User: The target is an FeS cluster biogenesis domain-containing protein from Kyrpidia, possibly just one domain of it: MTVSPEARRYILDLARAEERPWHGVRLQVIPGCGGLRFILSLDDPRPGDTEITASELTILADPFSATFLDELVVDYSAEEDDLTFRHPDSFGSSC

The starting design is an antibody Fv, numbered sequentially along each chain: VH: EVQLVESGGGLMRPGGSLKLSCAASGFTFSDYFMSWVRQTPEKRLEWVAYISSKDDYAYYADTEKGRFTISRDNAKNTLYLQLSSLKIEDTAMYYCVRSKKNTIIYDYWGQGTSVTVSS VL: DIKMTQSPSSMYASLGERVTFTCKASQDVMYGLSWFQQRPGKSPKTLIYRARRLADGVPSRFSGSGSGQDYSLTISSLEYEDMGVYFCLQFSGDSFTFGGGTKLELK

In silico complex, binder last:
């Protein structure tokens, strides 16, 4: 799993605005348009989670979502002012 | 080299109990999800249970829920399956299965231990 | 419950032939599908994971494809050691479901 420096900064800025305590960044895989979609949220560890470190962030994933982490690239788009996700099994289409 | 060696199988009567073991070597056992999978005499494969690497989560197939207990001892590099209230339908070859690191994807299978339940 | 249907249940093929196995899931399994080979008298061996990824040490004549509910395993040129039973497995939620297997015999 790769998290760009720009993506890391964006995530930390959002986390700072939340004010709530959190342990890590949860990645979830759900069905999307023509492929997989990735959702990123702030969360605490849950039983059965895979926990990894990427760009000094703690990444949390359920057993199914964890199977996609090794090829996932998380970046930041200044044009959209939002995170972008690239994966071989994702088409990146809006939905 | 990765090795998974199952043991503890045998001939049992219905209603009996049996504890299967799987000795693991050649990898850091505590980093891996582990599973039990069985193969019936009809050669069908059936998932039985899995257990998280940190031993904080275990999940069971519905047909075995409440009768079987998966456990692990990370200090001894050993996976266990406690079989209770055995039925004839539990007759199978029981395989210890390791997942790929940080995932639940199966990547190594042991040689199996045979359990036969007959009256 | 996700059901997995493998077809055909058995087949015969000649050395050098291209052989294709199929699995159909009762719902979208989101690439959460693996393929296994069981040679006669041996334990299963992992061939393919996440629908298309070749496991370590598996010959390149094996490949996986598909998405959604429909997945395939292909042997590009059948070899003698490929005889056995081929199983698919889904994991796309919190439980596992194996297909019934396809037995491959050489002519």
């Amino acid at each position: 799993m790769t998290v760009s420096p720009e993506a890391r900064r964006y995530i930390l800025d959002l986390a700072r605005a939340e004010e709530r305590p959190w342990h890590g960044v949860r990645l979830q895989v759900i069905p999307g348009c023509g492929g997989l979609r990735f959702i990123l949220s702030l969360d605490d560890p849950r039983p059965g989670d895979t926990e990894i470190t990427a760009s000094e962030l703690t990444i949390l994933a359920d057993p199914f979502s964890a199977t996609f982490l090794d090829e996932l690239v998380v970046d930041y788009s200044a044009e959209e002012d939002d995170l972008t996700f690239r994966h071989p099994d994702s088409f990146g289409s809006s939905c | 080299e990765v090795q998974l060696v199952e043991s503890g199988g045998g001939l049992m009567r219905p209603g009996g109990s049996l504890k299967l073991s799987c000795a693991a070597s050649g990898f850091t056992f505590s980093d891996y999800f582990m599973s039990w999978v069985r193969q019936t005499p009809e050669k069908r494969l059936e998932w039985v249970a899995y257990i998280s690497s940190k031993d904080d989560y275990a999940y069971y197939a519905d047909t075995e829920k409440g009768r079987f207990t998966i456990s692990r001892d990370n200090a001894k590099n050993t996976l266990y399956l406690q079989l209770s209230s055995l039925k004839i339908e539990d007759t199978a070859m029981y395989y210890c299965v390791r997942s790929k690191k940080n995932t639940i994807i199966y990547d190594y299978w042991g040689q199996g231990t045979s359990v036969t339940v007959s009256s | 419950d996700i059901k997995m249907t493998q077809s055909p249940s058995s087949m015969y093929a000649s050395l050098g032939e291209r052989v294709t196995f199929t699995c159909k899931a009762s719902q979208d399994v989101m690439y959460g599908l693996s393929w296994f080979q069981q040679r006669p008298g041996k334990s299963p061996k992992t061939l393919i994971y996440r629908a298309r990824r070749l496991a370590d040490g598996v010959p390149s004549r094996f490949s996986g494809s598909g998405s959604g509910q429909d997945y395939s395993l292909t042997i590009s040129s059948l070899e003698y050691e490929d005889m056995g039973v081929y199983f698919c497995l889904q994991f796309s939620g919190d439980s596992f479901t194996f297909g019934g297997g396809t037995k491959l015999e050489l002519k």

How does it sit?

Advisor: The light chain covers a hydrophobic patch. Its Met30 lies against target Ile30, Pro31, Leu36 and Phe64, with light-chain Tyr31, Phe91 and Ser92 filling in around target Leu36, Pro63, Phe64 and Phe68. Light-chain Arg50, Arg52 and Arg53 face an acidic stretch formed by target Asp70, Glu71 and Asp89. The heavy chain's CDR-H3 reaches target Thr50, Pro63 and Thr67, while CDR-H2 meets the target's Pro47–Gly48 loop. All structures and binding effects here come from evaluating computer-built interfaces, not from measurement.

User: What happens with light-chain Arg52Ile and Arg53Trp together?

Advisor: The arginines form salt bridges with target Asp89 and Glu71, respectively. This design is predicted to bind far more weakly, and no reliable binding mode emerges. Putting hydrophobic groups opposite acids probably costs charge complementarity, though the mutations cannot be separated.

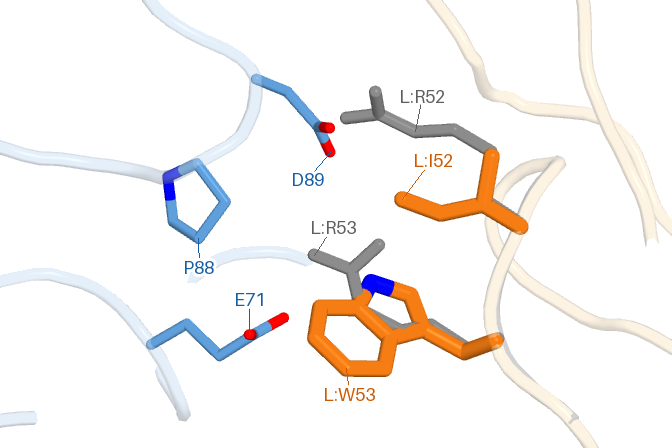
Light-chain Arg52Ile and Arg53Trp, overlaid on the earlier pose near target Glu71, Pro88 and Asp89, with old side chains gray, new ones orange and target residues blue. Here and below, any dashes link polar atoms that lie close in one sampled model; the text follows the consensus of the predictions, so the two can differ.

User: And light-chain Phe96Gln?

Advisor: Phe96, in CDR-L3, has no consistent target contact. Computed binding goes down. Gln96 makes none either, while light-chain Tyr31 loses target Phe68 and heavy-chain Phe33 gains target Pro63. The ring may support the binding loops from behind, but the contacts do not settle this.

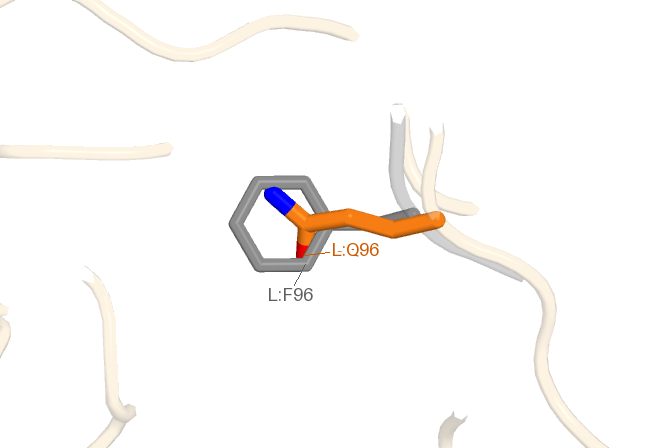
Light-chain Phe96Gln, with no target residue close enough to draw.

User: What about heavy-chain Ile104Leu with light-chain Arg52Phe?

Advisor: Ile104 rests on target Pro63, and Arg52 pairs with target Asp89. The combination is predicted to be severely damaging. Leu104 keeps Pro63, while Phe52 lies against target Asp89 and Phe91 with no charge to offer. Heavy-chain Asp56 leaves the target's Pro47–Gly48 loop, and light-chain Tyr31 loses target Phe68. The ring beside an acid is a plausible but unproven cause.

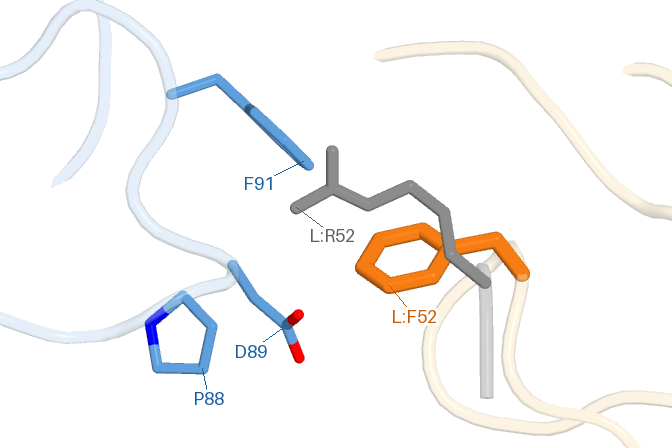
Light-chain Arg52Phe beside target Pro88, Asp89 and Phe91.

User: How does light-chain Asp94Pro fare?

Advisor: Asp94 sits in CDR-L3 without a lasting target contact. Computed binding is essentially unchanged. Pro94 also stays clear, and light-chain Phe91 shifts from target Pro63 to Thr67. The loop apparently accommodates a more rigid residue here. The starting design remains the current lead.

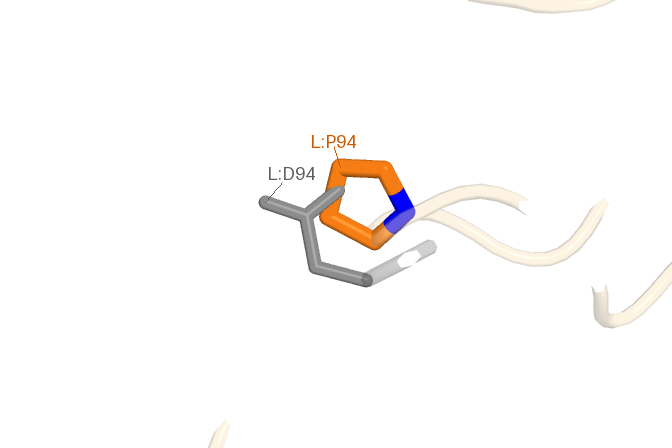
Light-chain Asp94Pro, with no target residue within drawing range.

User: Suppose light-chain Arg50Lys is combined with light-chain Phe91Ile?

Advisor: Arg50 hydrogen-bonds to the backbone of target Thr67, lies against Thr67 and Phe68, and pairs with Asp70 and Glu71. Light-chain Phe91 covers target Pro63 and Phe64. The design is predicted to bind more weakly. Lys50 keeps the hydrogen bond and packing but pairs with target Asp89 instead. Ile91 only grazes target Phe64 and Thr67, and light-chain Tyr31 loses target Phe68. Altered charge pairing or thinner packing could be responsible.

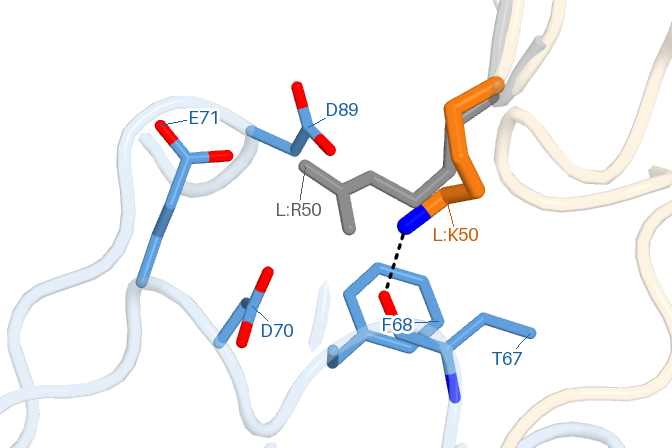
Light-chain Arg50Lys among target Thr67, Phe68, Asp70, Glu71 and Asp89.

User: What do light-chain Met30Phe and Arg53Leu do?

Advisor: Met30 nestles among target Ile30, Pro31, Leu36 and Phe64, and Arg53 pairs with target Glu71. Computed binding goes down sharply, leaving no dependable pose to inspect. A rigid ring may fit poorly where flexible methionine sits, and leucine cannot form a salt bridge; either could matter.

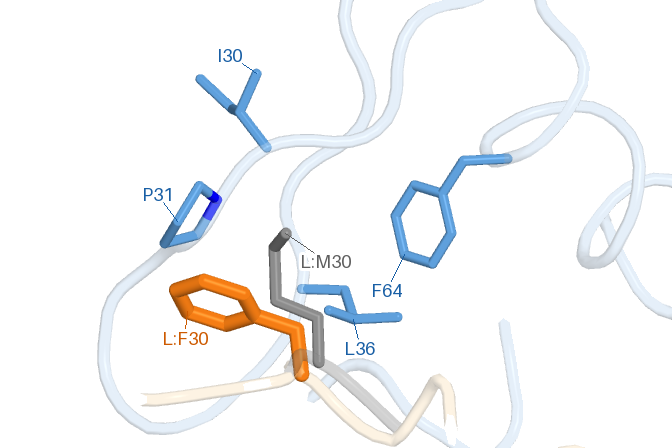
Light-chain Met30Phe, overlaid on the earlier pose near target Ile30, Pro31, Leu36 and Phe64.

User: And heavy-chain Asp56Asn with heavy-chain Thr103Tyr?

Advisor: Asp56 touches target Pro47 and hydrogen-bonds to the Gly48 backbone, while Thr103 rests on target Thr67. This pair is predicted to be highly damaging, and its placement on the target is uncertain. Tyrosine might crowd the target helix, but its effect is not isolated.

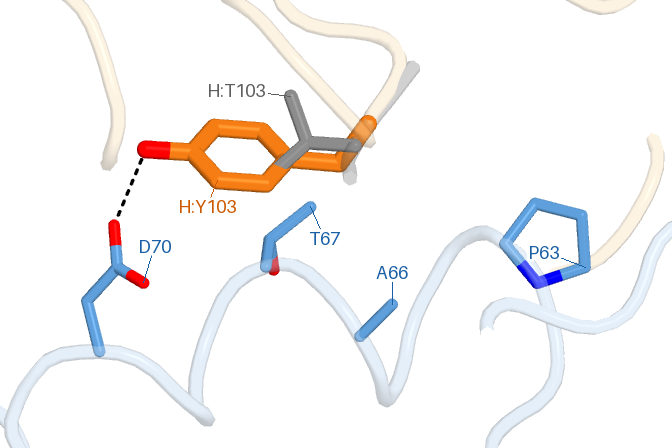
Heavy-chain Thr103Tyr near target Pro63, Ala66, Thr67 and Asp70.

User: What about heavy-chain Tyr32His with light-chain Tyr31Leu?

Advisor: Tyr32 has no regular target contact, whereas Tyr31 meets target Leu36, Phe68 and Asp89. The design is predicted to bind more tightly and becomes the current lead. His32 stays off the target, and Leu31 keeps Phe68 and Asp89. Heavy-chain Phe33 now reaches target Gly48 and Pro63, although light-chain Arg52 loses its salt bridge to target Asp89. The Fv may seat more snugly, but neither mutation can take the credit alone.

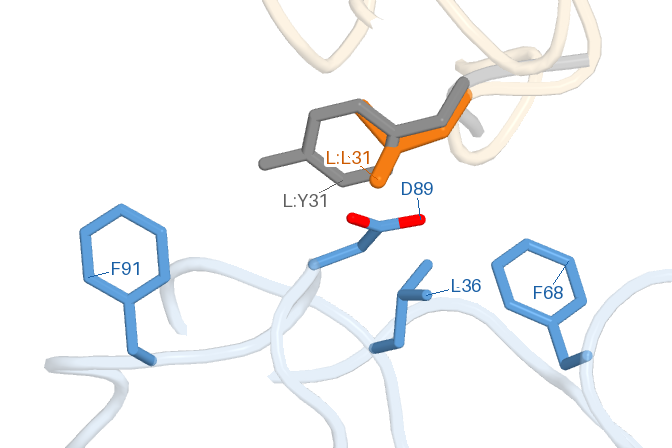
Light-chain Tyr31Leu near target Leu36, Phe68, Asp89 and Phe91.

User: On that background, what does light-chain Arg50Asp do?

Advisor: Here Arg50 holds the backbone of target Thr67, touches Phe68 and pairs with Glu71 and Asp89. The design is predicted to bind much more weakly, with no trustworthy pose. A negative charge among the target's acids probably repels them.

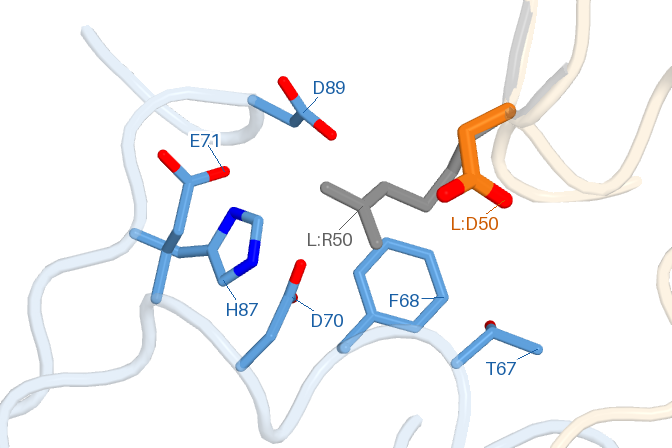
Light-chain Arg50Asp, overlaid on the earlier pose near target Thr67, Phe68, Glu71 and Asp89.

User: And heavy-chain Asp56Ala?

Advisor: Asp56 still contacts target Pro47 and the Gly48 backbone. The mutation is predicted to be tolerated, with no real gain, so the current lead stays. Ala56 makes no stable contact and heavy-chain Phe33 loses target Gly48, but heavy-chain Ser52 now touches that glycine and heavy-chain Asp55 hydrogen-bonds to its backbone. The neighbors seem to compensate.

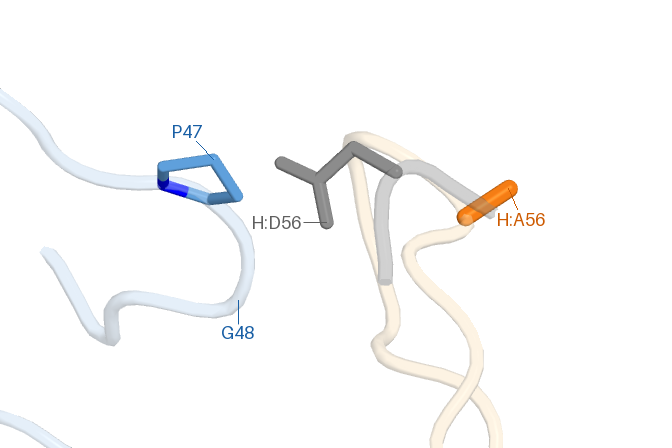
Heavy-chain Asp56Ala beside target Pro47 and Gly48.

User: How about light-chain Arg50Leu?

Advisor: This replaces the arginine linking target Thr67, Phe68, Glu71 and Asp89. Computed binding goes down. Leu50 retains only Phe68, and heavy-chain Asn102 loses its backbone hydrogen bond to target Thr50. Hydrophobic contact evidently cannot substitute for the arginine's charge and hydrogen bonding.

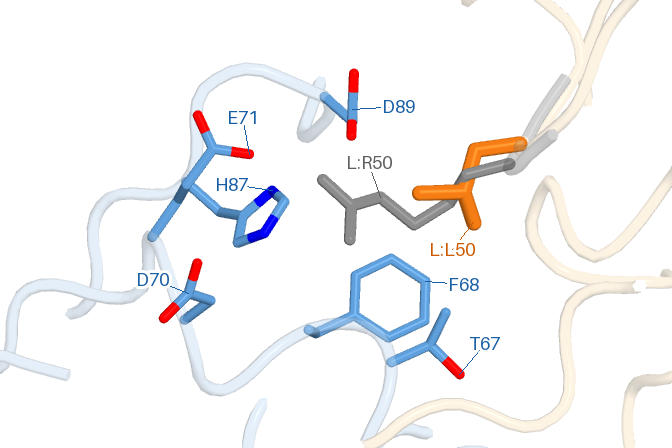
Light-chain Arg50Leu near target Thr67, Phe68, Glu71 and Asp89.

User: What happens with heavy-chain Ile104Pro?

Advisor: Ile104 lies against target Pro63. The design is predicted to bind about as well as the current lead and is not carried forward. Pro104 keeps that contact, while heavy-chain Phe33 loses target Gly48. A compact nonpolar residue seems sufficient, which hints that Arg52Phe was the larger problem in the earlier pairing with Ile104Leu.

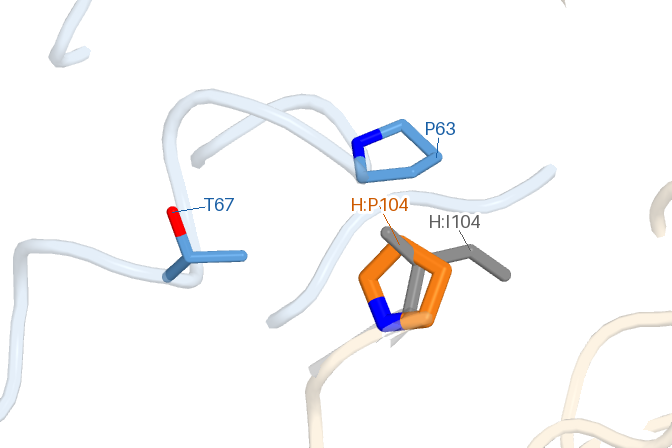
Heavy-chain Ile104Pro near target Pro63 and Thr67.

User: And heavy-chain Tyr57Phe?

Advisor: Tyr57 covers target Pro47 and Gly48. Computed binding holds steady, and the current lead is kept. Phe57 covers the same residues, suggesting that the hydroxyl adds little to the ring's contribution.

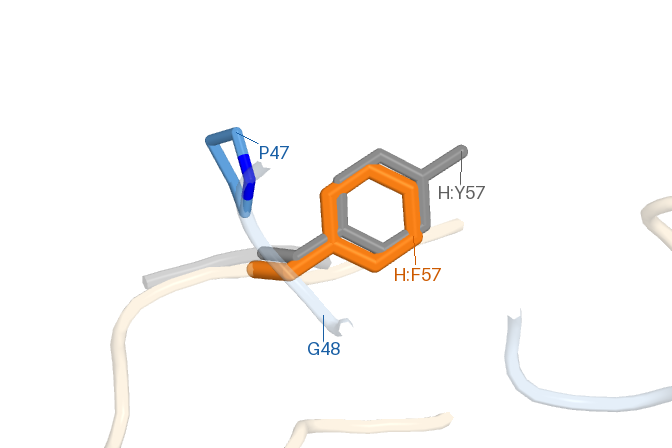
Heavy-chain Tyr57Phe against target Pro47 and Gly48.

User: What about heavy-chain Tyr50Phe with light-chain Leu31Phe?

Advisor: Tyr50 just brushes target Pro63, and Leu31 touches target Phe68 and Asp89. Together they are predicted to be damaging. Phe50 has no persistent contact, Phe31 adds target Leu36, and light-chain Arg52 regains its salt bridge to target Asp89. These gains do not explain the decline. A ring at light-chain 31 may seat less well than leucine, but the heavy-chain mutation could also be the cause.

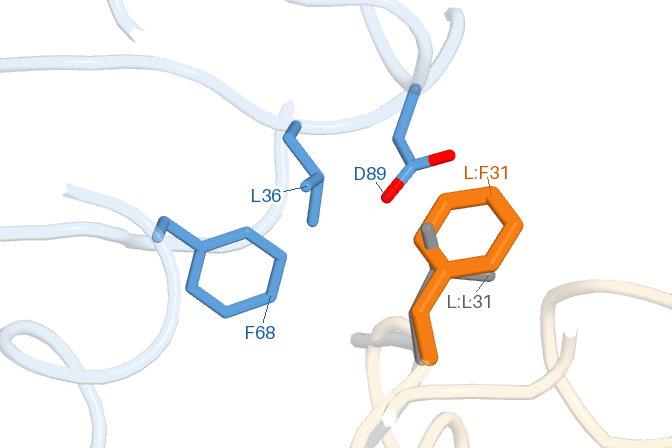
Light-chain Leu31Phe near target Leu36, Phe68 and Asp89.

User: How does heavy-chain Phe33Trp fare?

Advisor: Phe33, in CDR-H1, touches target Gly48 and Pro63. The mutation is predicted to be advantageous, making this design the current lead. Trp33 meets the same residues, and light-chain Asp28 gains target Pro31. Heavy-chain Asp56 lets go of target Pro47 and Gly48, and heavy-chain Asn102 loses its bond to target Thr50. The broader indole probably covers the glycine and proline surface well enough to outweigh those losses.

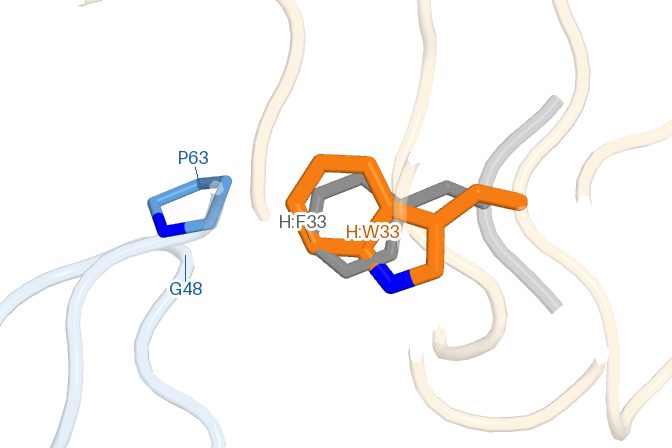
Heavy-chain Phe33Trp beside target Gly48 and Pro63.

User: With that in place, what does light-chain Met30Ile do?

Advisor: Met30 still sits among target Ile30, Pro31, Leu36 and Phe64. The design is predicted to bind more weakly. Ile30 in the light chain touches the same residues, heavy-chain Asp56 regains the target Gly48 backbone, and light-chain Arg50 adds contacts with target Thr67 and Asp70. The contacts alone do not account for the drop; unbranched, flexible methionine may simply fit the patch better.

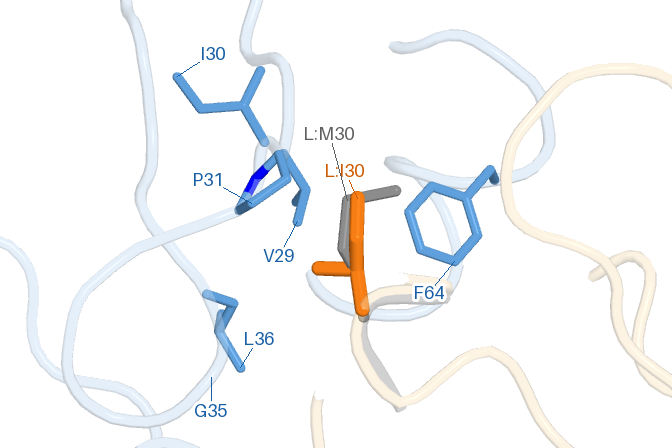
Light-chain Met30Ile among target Ile30, Pro31, Leu36 and Phe64.

User: And light-chain Arg50Gly?

Advisor: Arg50 again engages target Thr67, Phe68, Glu71 and Asp89. Computed binding goes down. Gly50 scarcely reaches Phe68, light-chain Met30 loses target Ile30 and Leu36, and light-chain Asp28 loses target Pro31. Heavy-chain Asp56 and Asn102 recover their earlier contacts. The arginine appears to help hold the light chain against the target.

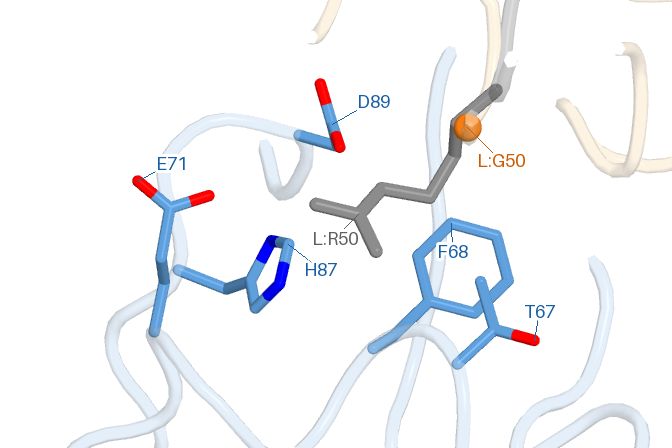
Light-chain Arg50Gly near target Thr67, Phe68, Glu71 and Asp89.

User: What about light-chain Asp28Glu with light-chain Phe91Ile?

Advisor: Asp28 touches target Pro31, and light-chain Phe91 covers target Pro63 and Phe64. This design is predicted to bind more weakly than the current lead. Glu28 keeps Pro31, but Ile91 only skims Phe64, while heavy-chain Asp56 and Asn102 regain their contacts. Both designs containing Ile91 point to lost aromatic packing, though neither tests it alone.

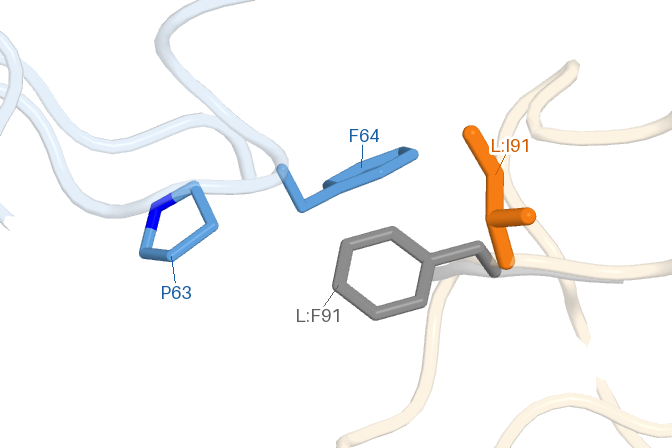
Light-chain Phe91Ile beside target Pro63 and Phe64.

User: Which design is best overall?

Advisor: The one carrying heavy-chain Tyr32His and Phe33Trp with light-chain Tyr31Leu. It is predicted to bind more tightly than the start, with a confidently modelled interface: VH: EVQLVESGGGLMRPGGSLKLSCAASGFTFSDHWMSWVRQTPEKRLEWVAYISSKDDYAYYADTEKGRFTISRDNAKNTLYLQLSSLKIEDTAMYYCVRSKKNTIIYDYWGQGTSVTVSS VL: DIKMTQSPSSMYASLGERVTFTCKASQDVMLGLSWFQQRPGKSPKTLIYRARRLADGVPSRFSGSGSGQDYSLTISSLEYEDMGVYFCLQFSGDSFTFGGGTKLELK

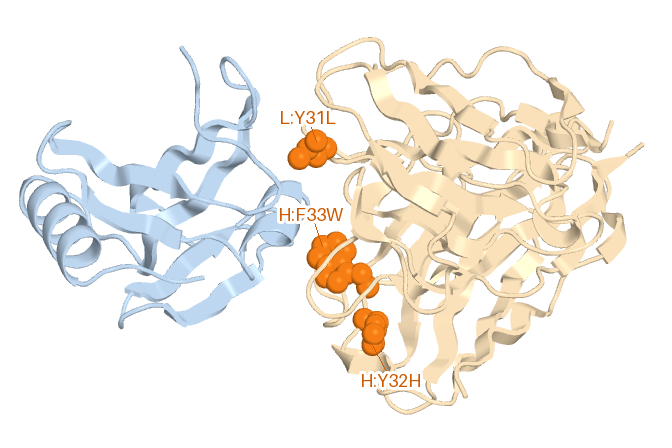
The whole final complex, with the target pale blue, the binder pale orange and side chains that differ from the start as orange spheres.

User: So what does this target want from a binder?

Advisor: The predictions favor positive charge opposite target Glu71 and Asp89. Light-chain Arg50 is the clearest case, since it also holds the target Thr67 backbone and touches Phe68. Light-chain Arg52 and Arg53 look worth keeping, though they were only changed in combinations.

On the hydrophobic patch, they favor flexible methionine at light-chain 30 and, less certainly, leucine at light-chain 31 and phenylalanine at light-chain 91. Over target Gly48 and Pro63, they favor tryptophan at heavy-chain 33. Heavy-chain 57 accepts tyrosine or phenylalanine, and there is some freedom at heavy-chain 56 and 104 and light-chain 94.

They argue against an acidic or uncharged residue at light-chain 50, isoleucine at light-chain 30 and glutamine in place of light-chain Phe96. More tentatively, they discourage hydrophobic replacements for the other CDR-L2 arginines and a bulky residue at heavy-chain 103.